Nanobody design against a Bacillaceae acylphosphatase

The target was an acylphosphatase from Bacillaceae, a small enzyme that hydrolyses acyl phosphates. The site spanned one helix, the neighbouring beta strands and a short stretch of loop.

Target sequence: MKRVHVIVEGRVQGVGFRYFVQHEALKRQLTGWVKNNDDGTVEMEVQGNESALQLFLDTIEAGTMFAKVARMHIEPRDVRSDEKQFRIMYGSGF

Starting nanobody: QVQLQESGGGLVQPGGSLRLSCAASGLSISGASLSWYRQAPGKERELVATTNELLGRGQYADSVKGRFTISRDNAKNTVSLQMNSLKPEDTAVYYCNLFWYRPGSLDEYWGQGTQVTVSS

Co-folded model of the target and the binder:
């Protein structure tokens, strides 16, 4: 069980990327959250099985037809107990 | 064979300072996430500080903000933790951690730990 914090740079806002992230996380039974930042990056925390997490990260880095990931910045985080969802969270500060 | 070697632990009085160092061998730390964790007796290991080249600054646990500073030296392949204004509650074994994502690989390495004891 591992948890990571990820900041994604690229063409990742306004292109369905957060829904793509949520879908791929749920498919792999990963928990956490994803949000758009005001600086144009996408920020997430993702937790689950290490192999599933690695495949998830590979998938989101590859992007979609419309979402292009230029860089990903990944840091470890402490595992959270009793997290059961992967939520899309709306922006900093609203 | 990646290895992380910590140094700089020891016994210090409250209010004192220590500088921990972690030397990596077997891979370059450039591009990796480098962190310090600690584990006090009877407690779970906790993240203390982490650094990422792209953020330009360290991230810190609330309990150490303003007192501890993480830094990295890619040329020497080292990461350091400057610990100032030490308190008895900072007593723990401190571990260096290297975390690296690349397509197809999610790698994590741990040092053996160095004891920090803050006592009068």
């Amino acid at each position: 069980m591992k948890r990571v914090h990820v900041i994604v740079e690229g063409r990742v806002q306004g292109v369905g990327f957060r829904y793509f992230v949520q879908h791929e996380a749920l498919k792999r039974q990963l928990t956490g959250w994803v949000k758009n930042n005001d600086d144009g990056t996408v920020e997430m925390e993702v937790q689950g099985n290490e192999s599933a997490l690695q495949l998830f990260l590979d998938t989101i880095e590859a992007g979609t037809m419309f979402a292009k990931v230029a860089r990903m910045h990944i840091e470890p985080r402490d595992v959270r107990s009793d997290e059961k969802q992967f939520r899309i969270m709306y922006g900093s500060g609203f | 064979q990646v290895q992380l070697q910590e140094s700089g632990g020891g016994l210090v009085q409250p209010g004192g300072s220590l500088r921990l160092s972690c030397a990596a061998s077997g891979l370059s730390i450039s591009g990796a996430s480098l962190s310090w964790y600690r584990q006090a007796p009877g407690k779970e290991r906790e993240l203390v500080a982490t650094t990422n080249e792209l953020l330009g600054r360290g991230q810190y646990a609330d309990s150490v903000k303003g007192r501890f500073t993480i830094s990295r030296d890619n040329a020497k392949n080292t990461v350091s933790l400057q610990m100032n204004s030490l308190k008895p509650e900072d007593t723990a074994v401190y571990y260096c951690n290297l975390f690296w994502y690349r397509p197809g690989s999610l790698d994590e390495y741990w040092g053996q730990g160095t004891q920090v004891t803050v006592s009068s």

Each variant was built on the best design so far, the incumbent, and compared with it. All structures and outcomes here were computed, and none was tested experimentally. Changes always refer to the nanobody, whose binding loops are CDR1, CDR2 and CDR3, and numbering runs sequentially along each chain.

1. The first variant changed glycine 104 to tyrosine in CDR3, where the glycine backbone hydrogen-bonded to the target's Asp58. This was predicted to be very harmful. No reliable binding pose emerged, perhaps because the loop had no room for a ring or needed a backbone shape that glycine adopts easily.

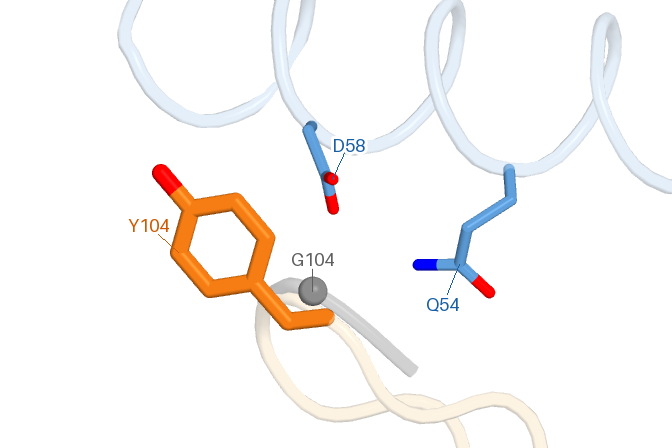
Glycine 104 to tyrosine beside Gln54 and Asp58, with the old side chain in gray, the new in orange and target residues in blue. Here and below, any dashes link polar atoms that lie close in one sampled model; the text counts only contacts that most of the models share.

2. Two CDR2 changes came together, asparagine 52 to glycine and arginine 57 to tyrosine. Asn52 had rested against the target's Glu75, while Arg57 had no steady partner. The pair was predicted to be helpful and became the incumbent. Gly52 made a backbone hydrogen bond to Glu75, and Tyr57 packed against the target's His5 and Ile7, with hydrogen bonds involving Asp39 and Arg77. Either change could have improved the fit against the strands.

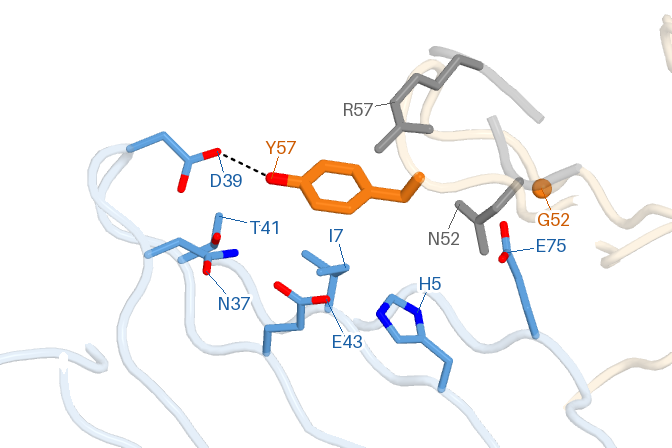
Asparagine 52 to glycine and arginine 57 to tyrosine, superimposed near target His5, Ile7, Asp39 and Glu75.

3. In CDR1, the variant changed serine 33 to alanine and leucine 34 to methionine. Ser33 had touched the target's Glu75, and Leu34 had no lasting contact. Predicted to be helpful, both changes were carried forward. Ala33 still touched Glu75 and Met34 made no steady contact, so the contacts did not explain the gain.

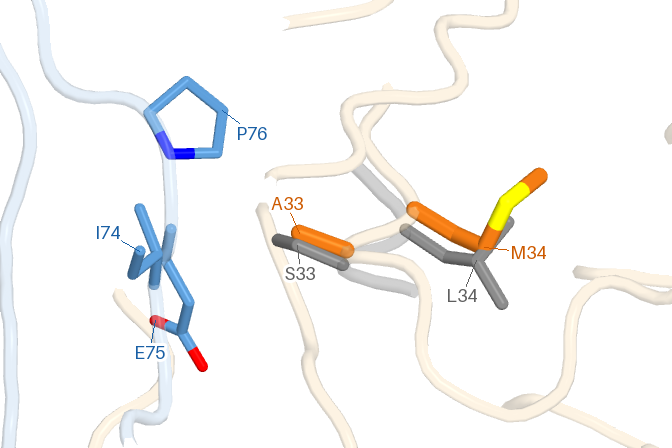
Serine 33 to alanine and leucine 34 to methionine, with target Ile74, Glu75 and Pro76.

4. Next came leucine 54 to tyrosine with tyrosine 57 to lysine. Leu54 had lain against the target's Ile7 and His73, and Tyr57 against His5 and Ile7, with a backbone hydrogen bond involving Arg77. The combination was predicted to be harmless but no better, so the incumbent stayed. Tyr54 kept the packing and added a hydrogen bond to the target's Asp39, while Lys57 disengaged and the nanobody's Gln59 lost its bond to Arg77. Gains and losses may have cancelled.

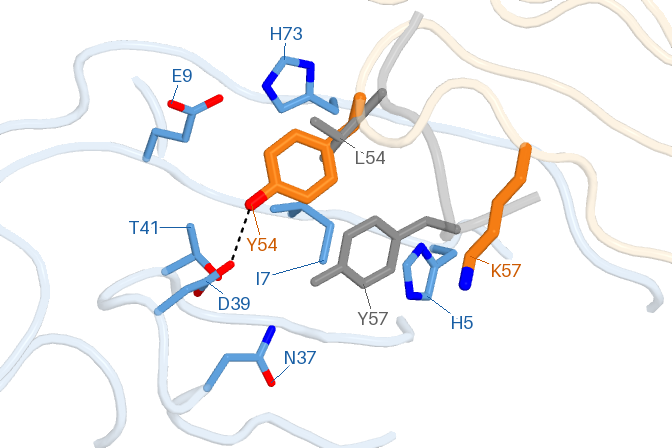
Leucine 54 to tyrosine and tyrosine 57 to lysine, near target His5, Ile7, Asp39 and His73.

5. This variant combined glycine 104 to tyrosine with glutamate 108 to lysine. Gly104 had bonded to the target's Asp58, and Glu108 had formed a salt bridge with its Lys2. The prediction was strongly harmful, with no dependable pose. Lys108 might have repelled Lys2, but Tyr104 alone had done similar damage, so the charge reversal could not be judged.

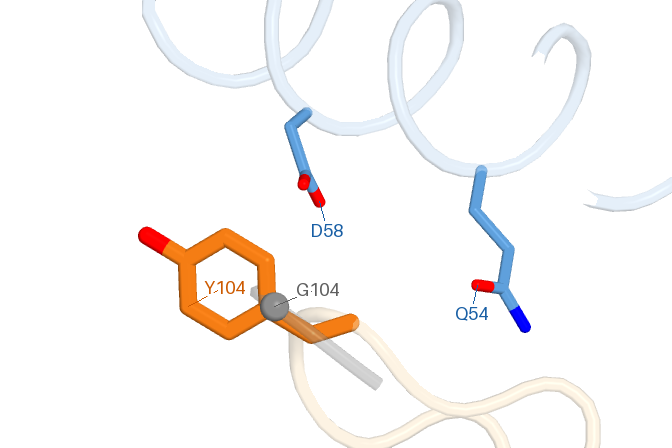
Glycine 104 to tyrosine, with target Gln54 and Asp58.

6. Changing tyrosine 57 to phenylalanine removed the hydroxyl from a ring that sat on the target's His5 and Ile7. It was predicted to be harmless, though not worth keeping. Phe57 preserved that packing without the bond to the target's Arg77, suggesting that the bond contributed little.

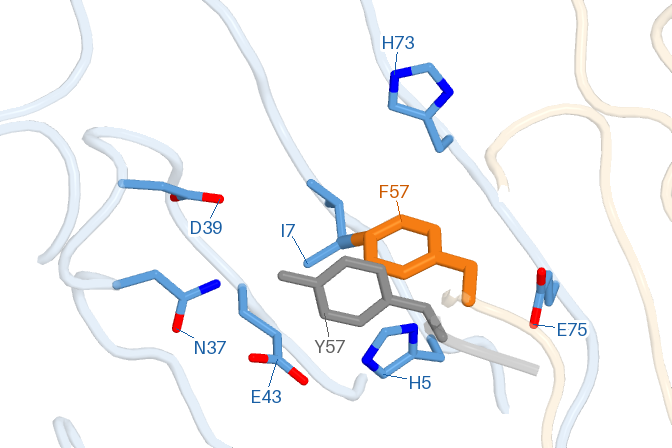
Tyrosine 57 to phenylalanine, near target His5, Ile7, His73 and Glu75.

7. Leucine 54 to methionine was paired with leucine 106 to arginine. Leu54 had covered the target's Ile7 and His73, and Leu106, in CDR3, had leaned on Leu53 and Gln54 of the target helix. Together they were predicted to be severely harmful, and no convincing complex formed. A charge against greasy Leu53 seemed the likelier cause, though neither change was tested alone.

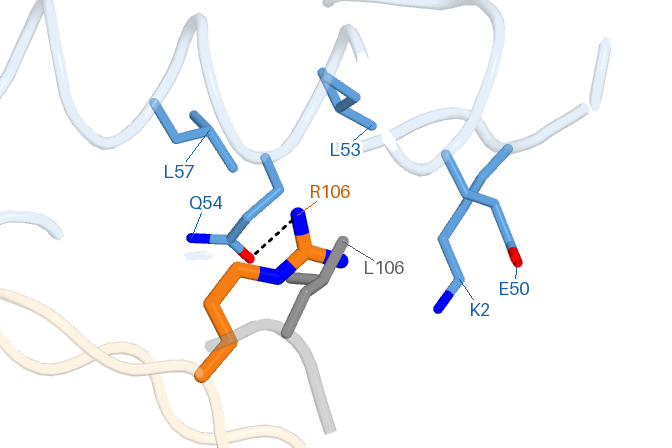
Leucine 106 to arginine, beside target Lys2, Glu50, Leu53, Gln54 and Leu57.

8. A single change took tyrosine 101 to phenylalanine. This CDR3 tyrosine had packed against the target's Leu57, Met72 and Ile74, hydrogen-bonding to the backbone of Leu57 and Asp58 and to the Asp58 side chain. Removing its hydroxyl was predicted to be very harmful. The ring stayed packed, and the nanobody's Phe99 gained contact with Ile74, but those hydrogen bonds vanished. They probably anchored the loop to the helix.

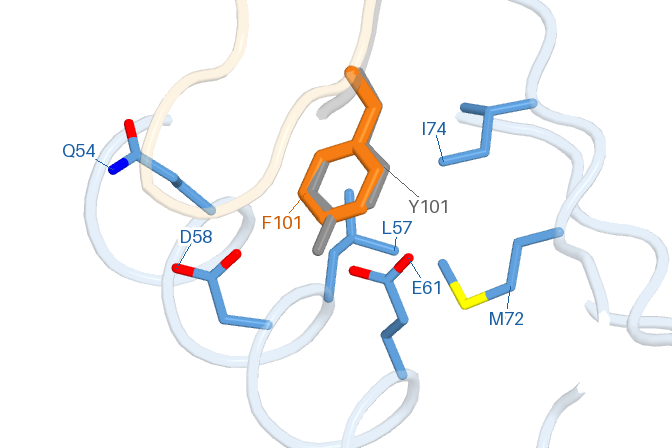
Tyrosine 101 to phenylalanine among target Leu57, Asp58, Met72 and Ile74.

9. The change of alanine 33 to aspartate altered a residue resting on the target's Glu75. It was predicted to be highly harmful. The model found no trustworthy pose, plausibly because two negative charges were forced together where small, neutral serine and alanine had both fitted.

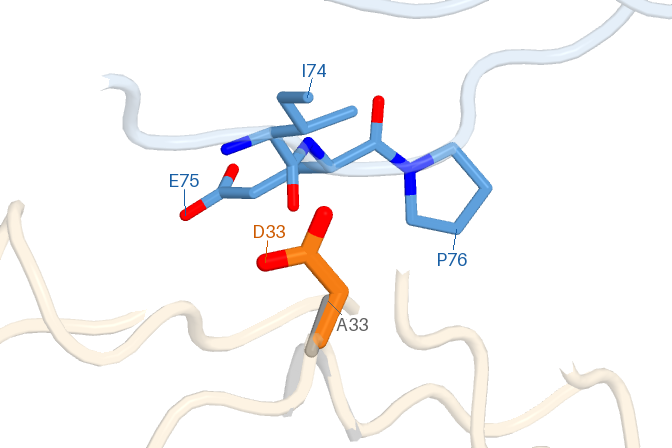
Alanine 33 to aspartate, superimposed beside target Ile74, Glu75 and Pro76.

10. Here the changes were leucine 54 to tyrosine and leucine 106 to phenylalanine, at the positions touching the target's Ile7 and His73 and its Leu53 and Gln54, respectively. The variant was predicted to be harmful. Tyr54 additionally reached the target's Glu9, and Phe106 its Lys2, Glu50 and Leu57. However, the nanobody's Thr50 left Glu75, and its Tyr57 left His5 and Ile7. The larger rings may have levered CDR2 out of place.

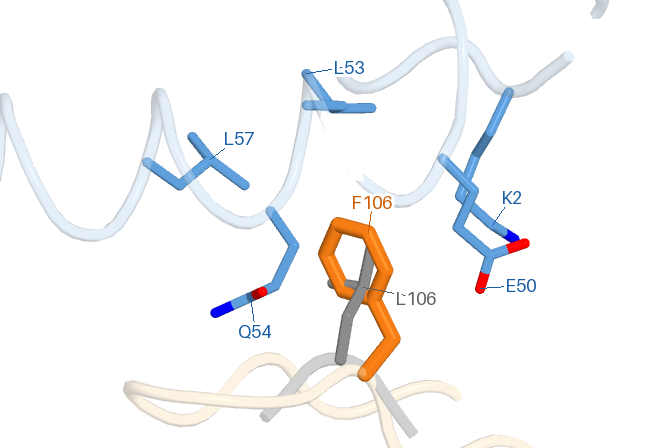
Leucine 106 to phenylalanine, with target Lys2, Glu50, Leu53, Gln54 and Leu57.

11. In CDR3, changing phenylalanine 99 to leucine shrank a side chain that met the target's Val4 and Pro76. This was predicted to be helpful, giving a new incumbent. Leu99 kept only Pro76, but the nanobody's framework Tyr37 now also reached Pro76, its Gly58 made a backbone hydrogen bond to Glu75, and its Leu106 reached the target's Leu57. Less bulk apparently let the surrounding surfaces settle closer.

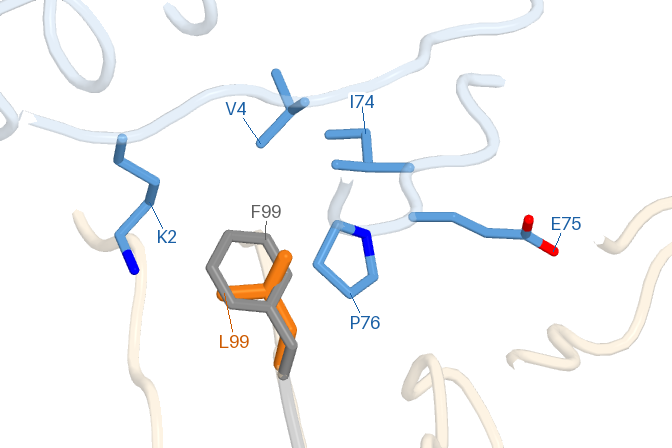
Phenylalanine 99 to leucine, near target Val4, Ile74 and Pro76.

12. The change of leucine 55 to proline involved a CDR2 residue with no stable target contact. It was predicted to be harmless, leaving the incumbent in place. Pro55 also stayed clear, which may explain the tolerance. The nanobody's Tyr57 traded hydrogen bonds with the target's His5 for one with Arg77, and its Tyr37 slipped off Pro76.

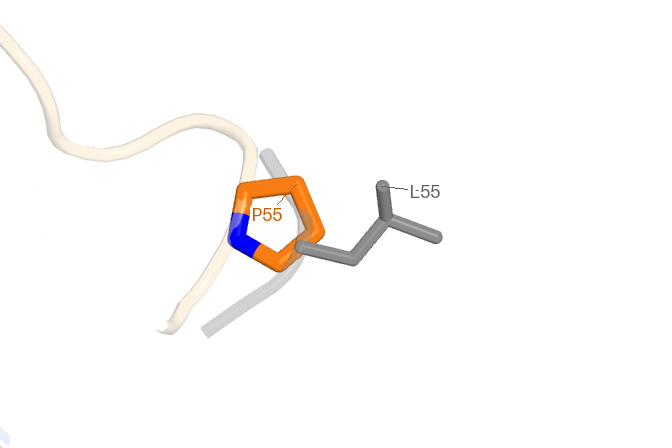
Leucine 55 to proline, with no target residue near enough to draw.

13. This variant joined tyrosine 57 to serine with leucine 106 to isoleucine. Tyr57 by now touched the target's His5, Ile7, His73 and Glu75, hydrogen-bonding to both histidines, while Leu106 met its Leu53, Gln54 and Leu57. The predicted effect was very harmful. Ser57 lost contact, the nanobody's Gly58 and Gln59 lost their hydrogen bonds, and Ile106 no longer reached Leu53. Looser packing in either loop could have been responsible.

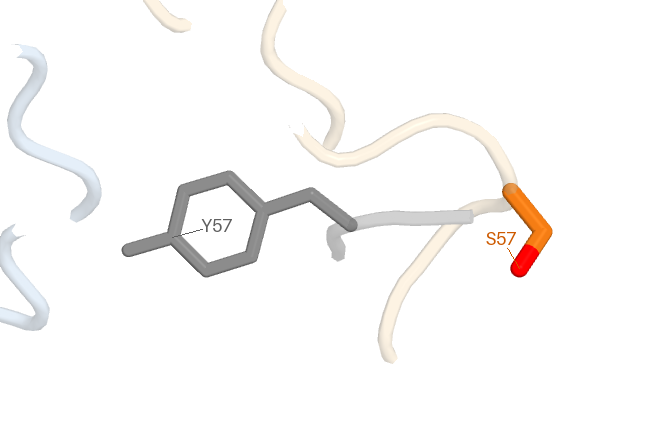
Tyrosine 57 to serine, superimposed, with no target residue near enough to draw.

14. Changing tyrosine 57 to arginine restored the starting residue in place of the ring on the target's strands. The reversal was predicted to be harmless, without displacing the incumbent. Arg57 merely grazed the target's Ile7 and Glu75, and the hydrogen bonds from the nanobody's Gly58 and Gln59 disappeared. Tyrosine's many contacts thus seemed to count for little on their own.

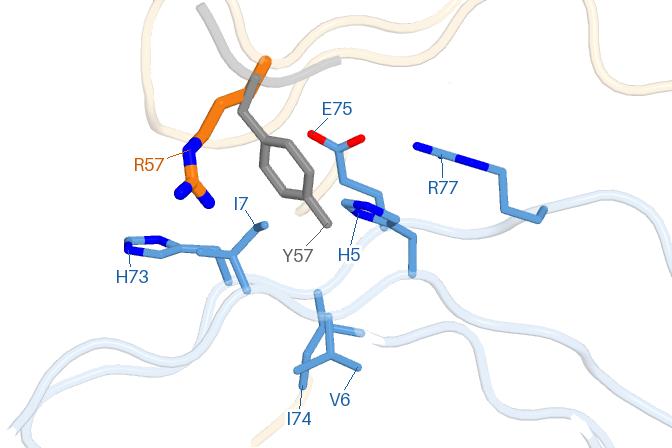
Tyrosine 57 to arginine, near target His5, Ile7, His73 and Glu75.

15. Tyrosine 57 to phenylalanine returned, alongside serine 105 to lysine. Tyr57 had lain across the target's strands, and Ser105 had just brushed its Gln54. This pairing was predicted to be harmful. Phe57 held no steady contact, the nanobody's Gly58 lost its bond to Glu75, and Lys105 only skimmed the target's Gln54 and Asp58. Lysine was the likelier culprit, although phenylalanine had been tolerated only in an earlier incumbent.

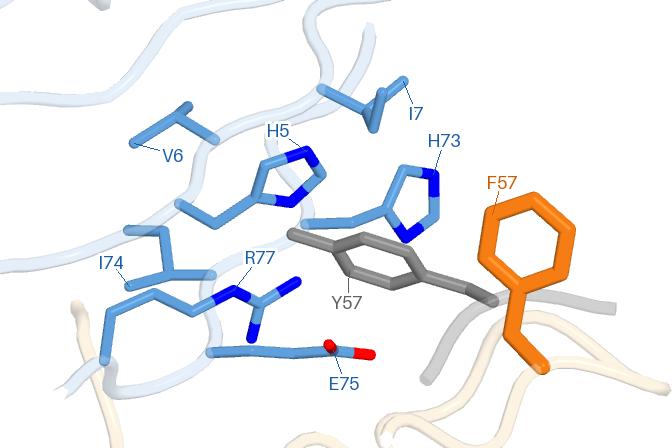
Tyrosine 57 to phenylalanine, with target His5, Ile7, His73 and Glu75.

16. Two CDR3 changes followed, tyrosine 101 to arginine and proline 103 to serine. Tyr101 had been packed and hydrogen-bonded between the target's helix and strand, while Pro103 lightly touched its Asp58 and Glu61. They were predicted to be strongly harmful, and no credible pose remained. Arginine probably could not replace the ring and hydroxyl, and losing proline may also have loosened the loop.

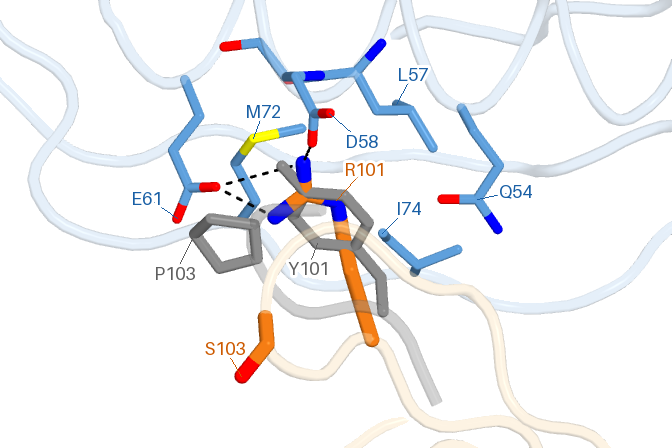
Tyrosine 101 to arginine and proline 103 to serine, near target Leu57, Asp58, Glu61 and Met72.

17. The variant changed threonine 50 to proline and serine 105 to valine. Thr50 had packed against the target's Glu75, and Ser105 had grazed its Gln54. The outcome was predicted to be harmful. Pro50 only brushed the target's Glu75 and Arg77, Val105 remained marginal, and the nanobody's Leu54 came away from Ile7 and His73. Proline may have distorted CDR2, though its effect was not isolated.

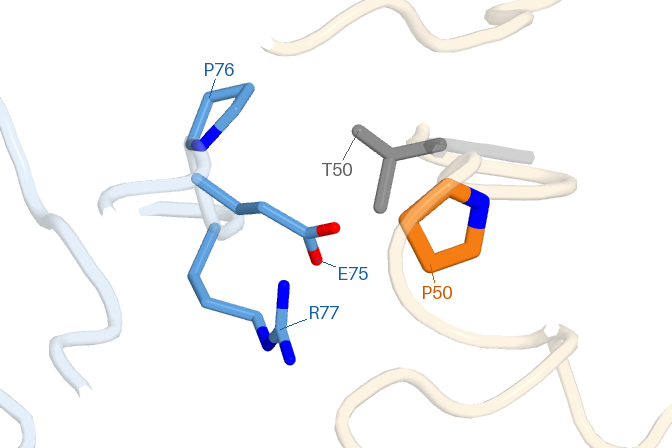
Threonine 50 to proline, beside target Glu75, Pro76 and Arg77.

18. Serine 35 to glycine in CDR1 accompanied leucine 106 to isoleucine. Ser35 had skimmed the target's Pro76, and Leu106 had packed on its Leu53, Gln54 and Leu57. A very harmful effect was predicted. Gly35 lost contact, the nanobody's Tyr57 lost its bonds to His5, and Ile106 again missed Leu53. Isoleucine's presence in two such setbacks suggested, without proving, that its branching fitted the helix poorly.

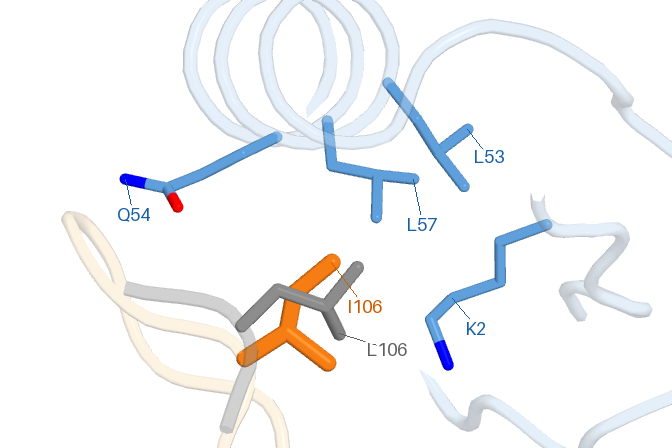
Leucine 106 to isoleucine, with target Lys2, Leu53, Gln54 and Leu57.

19. In CDR2, threonine 50 to glutamate came with glycine 52 to asparagine. Both old residues had engaged the target's Glu75, through packing and a backbone hydrogen bond respectively. These changes were predicted to be harmful. The nanobody adopted a different pose, with Glu50 salt-bridged to the target's Lys27 and Arg28 but close to its Glu24, and Asn52 grazing its Thr59. Repulsion from Glu75 may have driven the move.

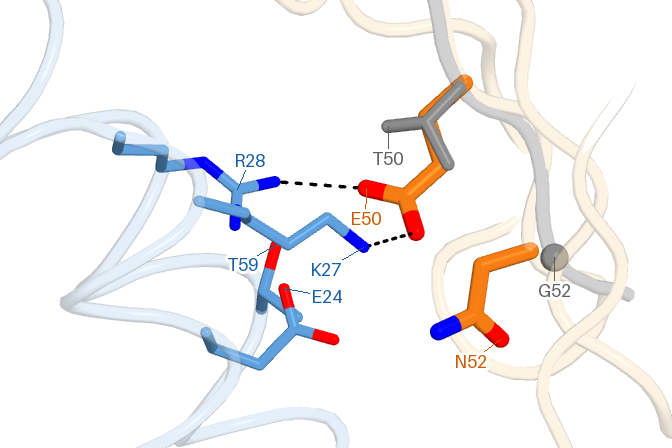
Threonine 50 to glutamate and glycine 52 to asparagine, superimposed near target Glu24, Lys27, Arg28 and Thr59.

The best design was variant 11, carrying Ala33, Met34, Gly52, Tyr57 and Leu99. It was predicted to be far better than the start, with a confidently modelled interface.

Final nanobody: QVQLQESGGGLVQPGGSLRLSCAASGLSISGAAMSWYRQAPGKERELVATTGELLGYGQYADSVKGRFTISRDNAKNTVSLQMNSLKPEDTAVYYCNLLWYRPGSLDEYWGQGTQVTVSS

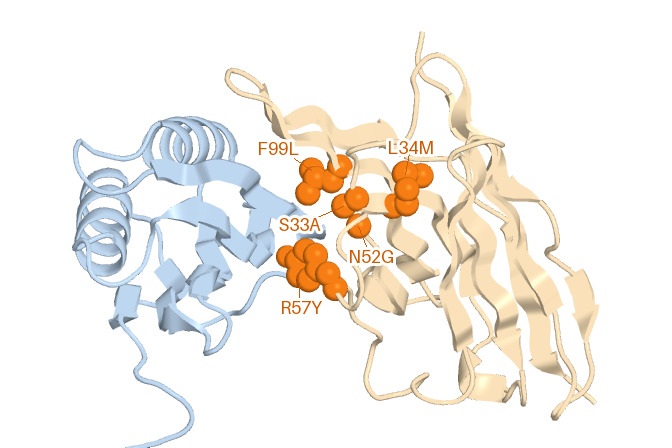
The final complex, with the target in pale blue, the nanobody in pale orange and side chains that differ from the start as orange spheres.

Against the target helix, the predictions favored tyrosine at nanobody position 101, with its ring on the target's Leu57, Met72 and Ile74 and its hydroxyl available for hydrogen bonds. They also favored glycine at 104, bonding to the target's Asp58, and leucine over phenylalanine at 99, against its Pro76. Leucine looked safest at 106, although every replacement came with another change. Glu108 paired with the target's Lys2, but its value was never isolated.

Around the target's Glu75, the predictions favored small, uncharged nanobody residues: alanine at 33, threonine at 50 and glycine at 52. Positions 55 and 57 were more forgiving, with 57 accepting tyrosine, phenylalanine or arginine. The things to avoid were acids facing Glu75, a bulky ring at 104 and loss of the Tyr101 hydroxyl. Overall, the predictions favored a snug fit across helix and strands over extra contacts from larger side chains.